# Editing a nanobody against a NIL domain protein

The target was a NIL domain protein from Acidimicrobiaceae.

Target sequence: MAHQRVKLIYPPGLVTQPVLAHLALDHRVMADIRRANVEDGTGWLVCELEGDAIDLTSGLAWLVEIGVEVESLGDVVES

Starting nanobody, numbered sequentially along the chain: DVQLQASGGGSVQAGGSLRLSCVASQNIYDLLAMGWYRQVPGSQRERVALISRRGSDLAGSVEGRFTISRDNAKNSIYLQMNNLKPEDSAVYYCRAFAGRSYWGQGTQVTVSS

This is the structural model for those sequences.
């Protein structure tokens, strides 16, 4: 399983659609929501995405394809 | 912004091979993903292949015939297209995902019987 922390920035109107449900059902990527700000027709989520490496890749691409801006937050390398 | 330069298109007979290349203007290791899409007139662009540092995925229609790869040192991805069929004829586009997505210019692939 791969993990990626992201901020998902929704365009106007998309926040009313079950994006995370489709991400899980169609791409097998589970989202653990850490923070959310949802206003009338706009919003963003900070979440941890989890799935097999290729599923995560296809899910991230799909999010961008439907108009979600995907900002990577979880690629901090601390060692 | 990510700028993408695609090359390698052309005309071949069925059963032939072509290799497409796409060079990105920045370090591709840091991109979410890159991919190849194709479009025939009157249709939507369809995803052919996707690659990231985590792995790659190919559309079912090209599985076993096409291979996608990346070379981080050259900031490039490649699409090796073998056993080409007339239905593979399309304009092929390189795409990069980095928060938003960015498209390269199309390159025409024409496969004749």
């Amino acid at each position: 399983m791969a993990h990626q922390r992201v901020k998902l920035i929704y365009p106007p109107g998309l926040v009313t659609q079950p994006v995370l449900a489709h991400l899980a059902l169609d791409h097998r990527v589970m989202a653990d929501i850490r923070r959310a700000n949802v206003e009338d027709g706009t919003g963003w989520l900070v979440c941890e995405l989890e799935g097999d490496a290729i599923d995560l890749t296809s899910g991230l691409a799909w999010l961008v394809e439907i108009g979600v801006e995907v900002e990577s937050l979880g690629d901090v390398v601390e060692s | 912004d990510v700028q993408l330069q695609a090359s390698g298109g052309g005309s071949v007979q069925a059963g032939g091979s072509l290799r497409l290349s796409c060079v990105a203007s920045q370090n591709i290791y840091d991109l979410l993903a890159m991919g190849w899409y194709r479009q025939v007139p009157g249709s939507q662009r369809e995803r052919v292949a996707l690659i990231s540092r985590r792995g790659s995925d190919l559309a079912g229609s090209v599985e076993g015939r096409f291979t996608i790869s990346r070379d981080n040192a050259k900031n490039s991805i490649y699409l090796q297209m073998n056993n080409l069929k007339p239905e593979d004829s399309a304009v092929y586009y390189c795409r990069a995902f980095a928060g938003r997505s960015y498209w390269g210019q199309g390159t025409q692939v024409t496969v004749s019987s």

All structures here were modelled, and every effect on binding is a prediction rather than a measurement.

## Trial 1: S52H

The edit replaced serine with histidine in CDR2 of the starting design, the first incumbent, whose pose was too uncertain to assign contacts. For the S52H variant, predicted binding deteriorated. Its pose was also uncertain, so contacts offered no explanation.

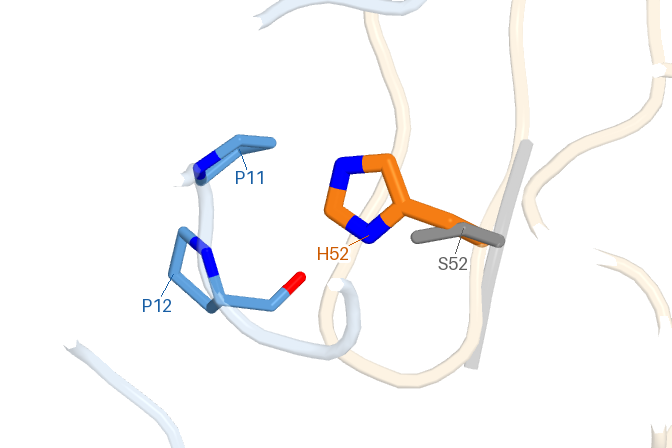
S52H near target P11 and P12, with the old binder laid onto the new pose (old side chain gray, new one orange, target residues blue). Here and below, any dashes link polar atoms that lie close in one sampled model; the discussion ignores those that don't recur across predictions.

## Trial 2: L50P+R54K+S101K

Binder L50 and R54 in CDR2 and S101 in CDR3 had no established partners. Following these edits, the binder was expected to bind less tightly than the incumbent. No reliable pose emerged. Proline can disrupt a strand, but its effect could not be separated from that of the lysines.

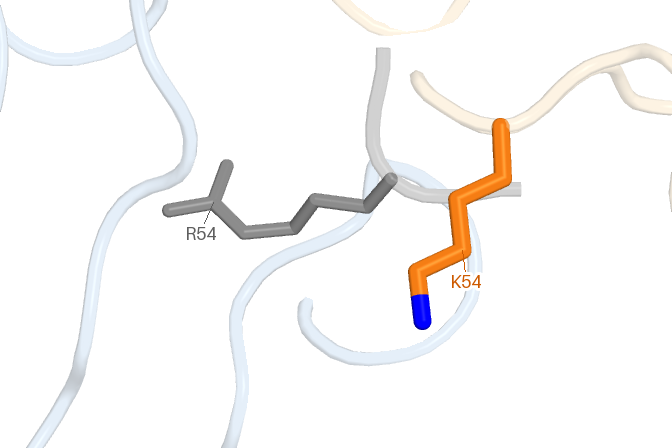
R54K, with the old binder laid onto the new pose and no target residue close enough to draw.

## Trial 3: R54Y+G55A+R95Y

Tyrosines replaced arginines in CDR2 and CDR3, and alanine replaced a CDR2 glycine, all at positions with unknown contacts. Versus the incumbent, this variant was predicted to be the weaker binder. Its placement remained doubtful, and no single edit could be blamed.

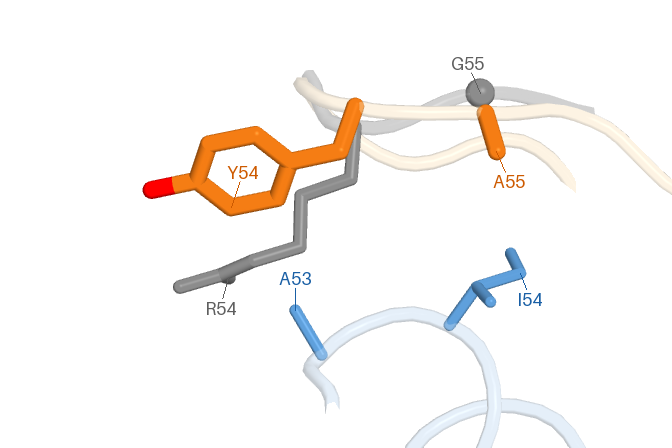
R54Y+G55A near target A53 and I54, with the old binder laid onto the new pose.

## Trial 4: F97L

Leucine replaced the aromatic F97 in CDR3, whose contacts were unresolved. For the F97L variant, modelled binding worsened relative to the incumbent. Without a dependable pose, the cause stayed open.

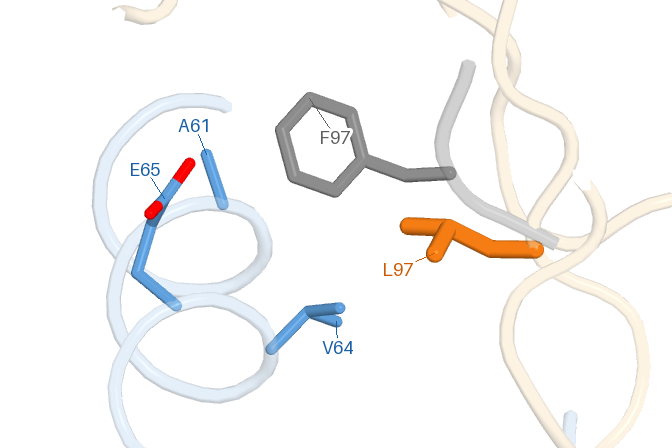
F97L beside target A61, V64 and E65.

## Trial 5: L50D+S52T+R100A

Binder L50 and S52 in CDR2 and R100 in CDR3 had no assignable contacts. Following these edits, the binder was predicted to hold the target less tightly than the incumbent. The set made it more negative, but gave no settled interface that could link charge to the loss.

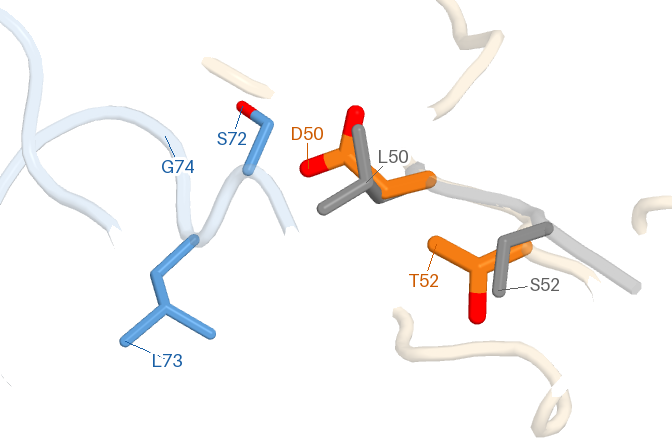
L50D+S52T near target S72, L73 and G74, with the old binder laid onto the new pose.

## Trial 6: L32F

Phenylalanine added bulk at L32 in CDR1, another position without known partners. Versus the incumbent, the L32F variant was computed to be the weaker binder. Where the ring sat remained uncertain.

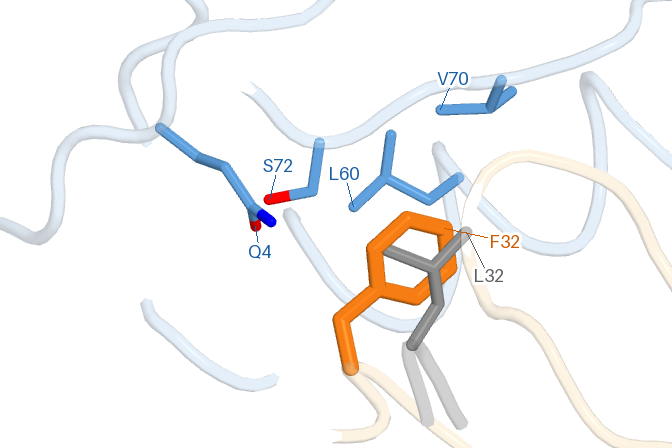
L32F among target Q4, L60, V70 and S72.

## Trial 7: G55L

A branched hydrophobic side chain was added at G55 in CDR2, whose contacts were undefined. For the G55L variant, predicted binding fell below the incumbent's. The pose was too doubtful to show why.

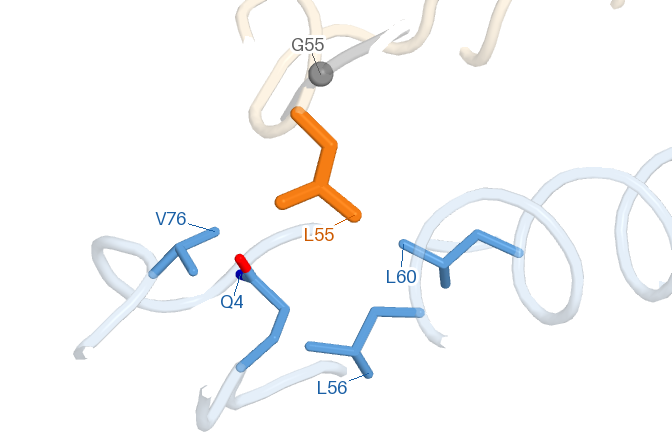
G55L near target Q4, L56, L60 and V76, with the old binder laid onto the new pose.

## Trial 8: D57A

This edit removed the carboxylate of D57 in CDR2, which had no identified partner. Following D57A, the binder was expected to bind less tightly. No trustworthy contacts explained this, and the starting design remained the incumbent.

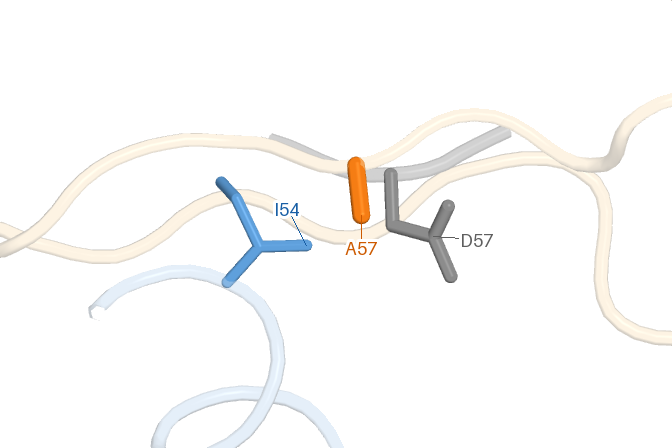
D57A beside target I54.

## Trial 9: G55A

Alanine alone now replaced G55 in CDR2, still without defined contacts. Versus the incumbent, the G55A variant was predicted to be the stronger binder by far, and it became the new incumbent.

The complex now had a well-defined pose, with binder A55 resting against A53 and I54 on a target helix. A methyl group plausibly suited this hydrophobic patch and restrained the loop, whereas leucine may have been too large. The same edit had appeared in trial 3, which suggested that R54Y, R95Y or both had cancelled its benefit.

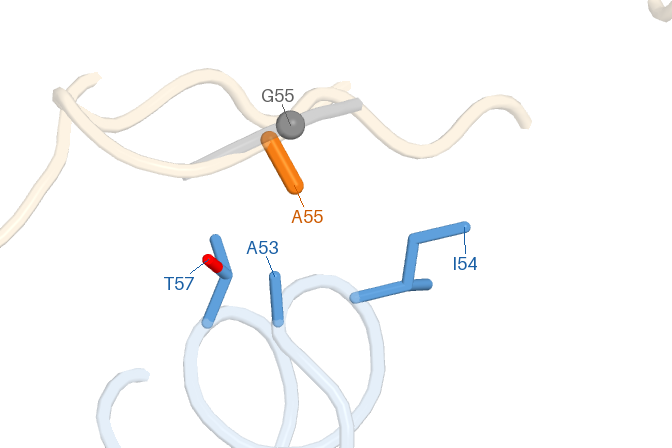
G55A beside target A53, I54 and T57.

## Trial 10: F97M

Methionine replaced F97 in CDR3, whose ring lay against A61 and V64 on the target helix. For the F97M variant, predicted binding deteriorated sharply from the incumbent's.

Binder M97 reached the same residues, but binder L50 lost its contact with target S58. A flexible chain may have supported the interface less well than a rigid ring.

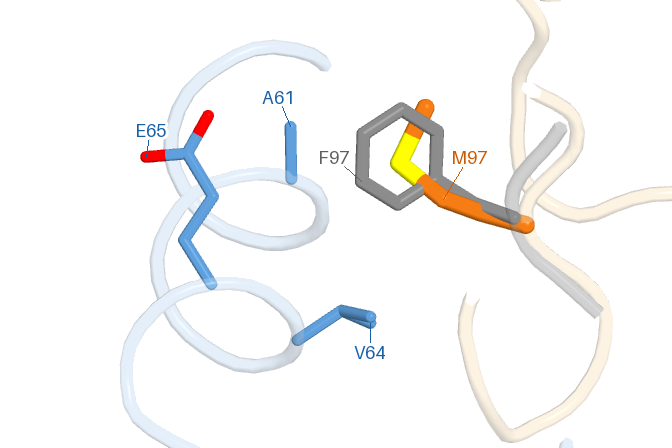
F97M beside target A61, V64 and E65.

## Trial 11: F97L

Leucine was tried again, now in the G55A background, where binder F97 touched target A61 and V64. Following F97L, the binder was expected to bind far less tightly than the incumbent.

The pose became unreliable. Since leucine and methionine are both hydrophobic, this position seemed to need the size or flat shape of an aromatic ring as well.

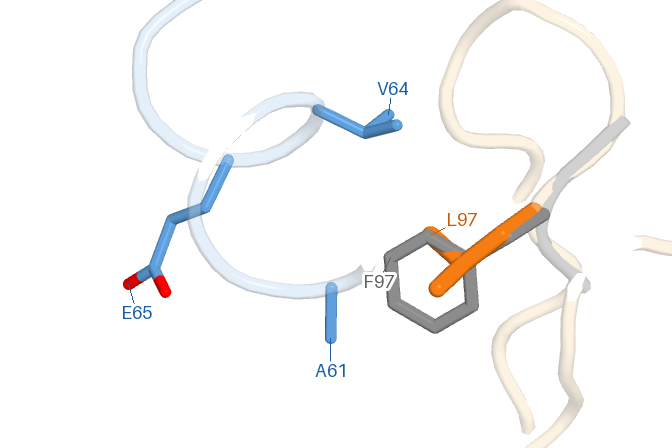
F97L with target A61, V64 and E65.

## Trial 12: F97Y

Tyrosine added a hydroxyl to binder F97, the ring contacting target A61 and V64. Versus the incumbent, the F97Y variant was modelled as the stronger binder, so G55A+F97Y was carried forward.

Binder Y97 retained both contacts, and also packed against target E65 and hydrogen-bonded to it. The gain probably came from preserving the ring while offering a donor to a nearby carboxylate.

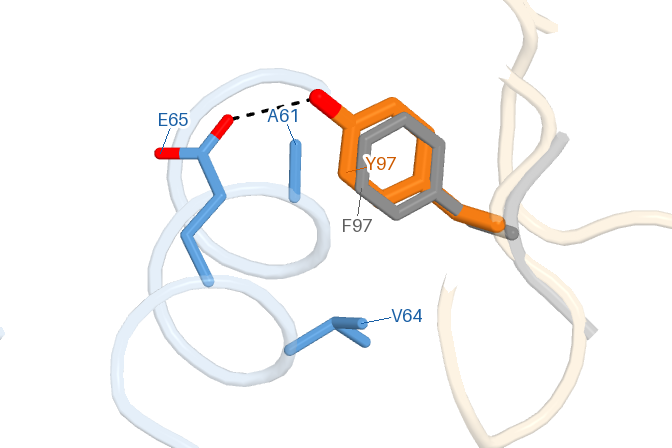
F97Y beside target A61, V64 and E65.

## Trial 13: S52D

Aspartate replaced S52 in CDR2, which sat against target T57 and formed a hydrogen bond with it. For the S52D variant, computed binding dropped far below the incumbent's.

No dependable pose remained. Aspartate is larger than serine, costly to bury and normally unable to donate a side-chain hydrogen bond. Together with the earlier S52H result, this suggested a snug site suited to a small, neutral hydroxyl.

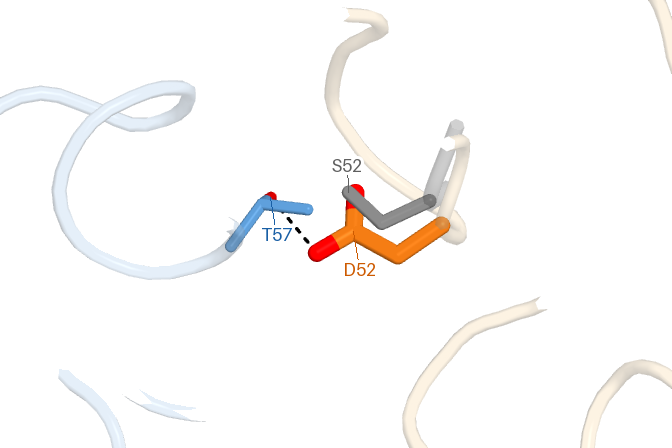
S52D beside target T57.

## Trial 14: L50F

Phenylalanine replaced L50 in CDR2, which nestled against target T57, S58 and A61. Following L50F, the binder was predicted to bind much less tightly than the incumbent.

The variant could not be placed reliably. The ring may have been too bulky or rigid for the space leucine filled against the helix.

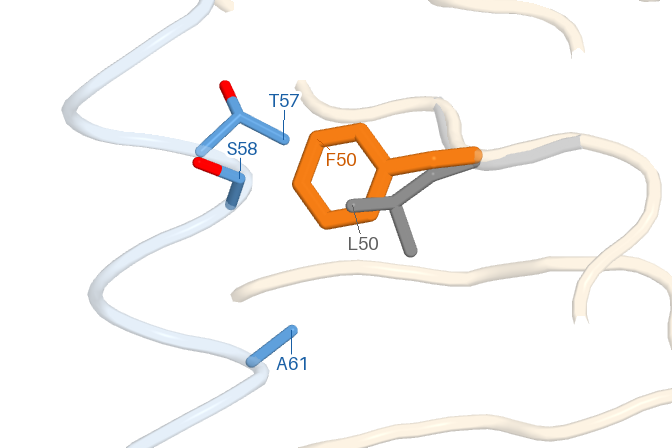
L50F near target T57, S58 and A61, with the variant laid onto the earlier design's pose.

## Trial 15: R100W

Tryptophan replaced R100 in CDR3, which lay against E69 on a target strand and formed a salt bridge with it. Versus the incumbent, the R100W variant was predicted to be about as good a binder, and the edit was not kept.

Binder W100 still touched target E69, without the salt bridge. Either that bridge contributed little or the broad ring made up for its loss.

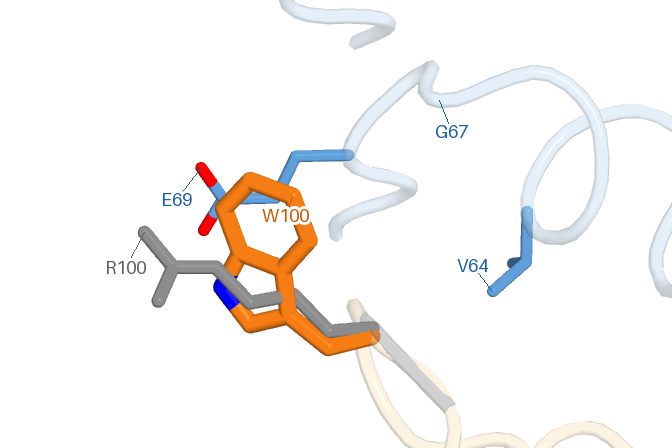
R100W near target V64, G67 and E69.

## Trial 16: I51N+D57V+R95Q

In CDR2, binder I51 only grazed target T57, while binder D57 leaned on target I54. In CDR3, R95 formed a salt bridge with target E65. For the I51N+D57V+R95Q variant, predicted binding deteriorated greatly, leaving the incumbent in place.

Binder N51 and Q95 made no consistent target contact, and V57 shifted to target T57. Packing was also lost between binder L50 and target S58, and between binder Y97 and target E65. Removing the salt bridge or unsettling CDR2 could each have contributed, but the edits were not tested separately.

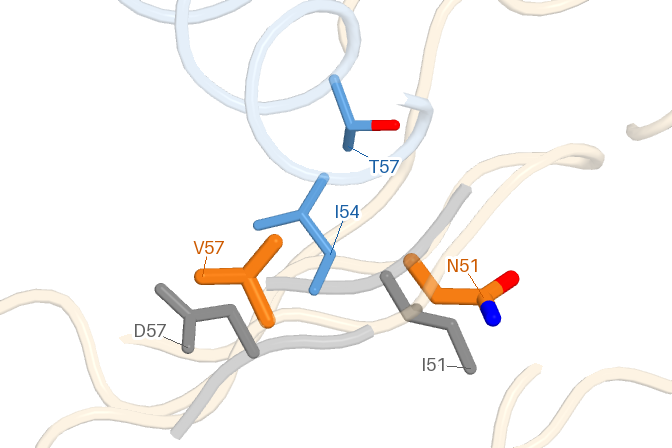
I51N+D57V beside target I54 and T57.

## Trial 17: Y29D+G99R+R100K

Binder Y29 in CDR1 had no persistent target contact. In CDR3, G99 shared a backbone-to-backbone hydrogen bond with target V70, and R100 packed and formed a salt bridge with target E69. Following these edits, the binder was expected to bind more tightly than the incumbent, and all three were kept.

Binder R99 preserved the backbone bond, lay against target E69 and added salt bridges to target E69 and E71. Binder K100 kept the contacts of the old arginine, while D29 still had no regular partner. Extra positive charge beside the acidic strand was a plausible cause, although no variant isolated G99R.

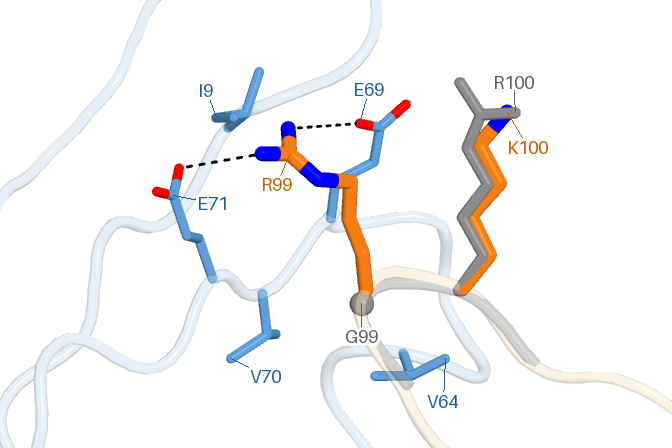
G99R+R100K near target I9, V64, E69, V70 and E71.

## The resulting design: Y29D+G55A+F97Y+G99R+R100K

The best design overall carried these five edits. It had a confidently modelled interface and was predicted to bind far better than the start.

Final sequence: DVQLQASGGGSVQAGGSLRLSCVASQNIDDLLAMGWYRQVPGSQRERVALISRRASDLAGSVEGRFTISRDNAKNSIYLQMNNLKPEDSAVYYCRAYARKSYWGQGTQVTVSS

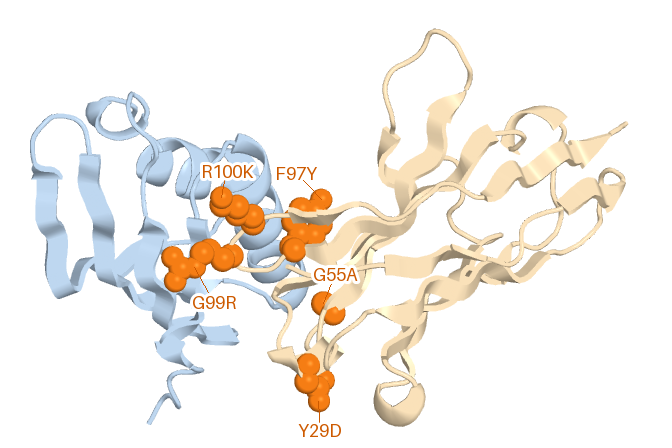
The whole final complex, with the target pale blue, the binder pale orange and side chains that differ from the start as orange spheres.

## What this target wants from a binder

Along the target helix, the predictions favored a close fit from CDR2: alanine at binder position 55 against target A53 and I54, serine at 52 bonding to target T57, and leucine at 50 against target T57, S58 and A61. Binder R54 also bonded to target H3, Q4 and D75, though it was never edited alone.

Further along the helix, they favored an aromatic ring at binder position 97, preferably tyrosine, covering target A61 and V64 and bonding to target E65. That glutamate also engaged binder R95 and the framework residues Y37 and R47.

At the target strand, the favored design paired its backbone with target V70 and placed basic side chains at binder positions 99 and 100 by the acidic patch of target E69 and E71. Position 100 also tolerated tryptophan.

The predictions argued against extra bulk at binder positions 50 and 52, negative charge at 52, a side chain as large as leucine at 55, and loss of the ring at 97. More tentatively, they favored keeping binder L32 and D57, edited singly only before a clear pose emerged, and R54 and R95, replaced only alongside other edits.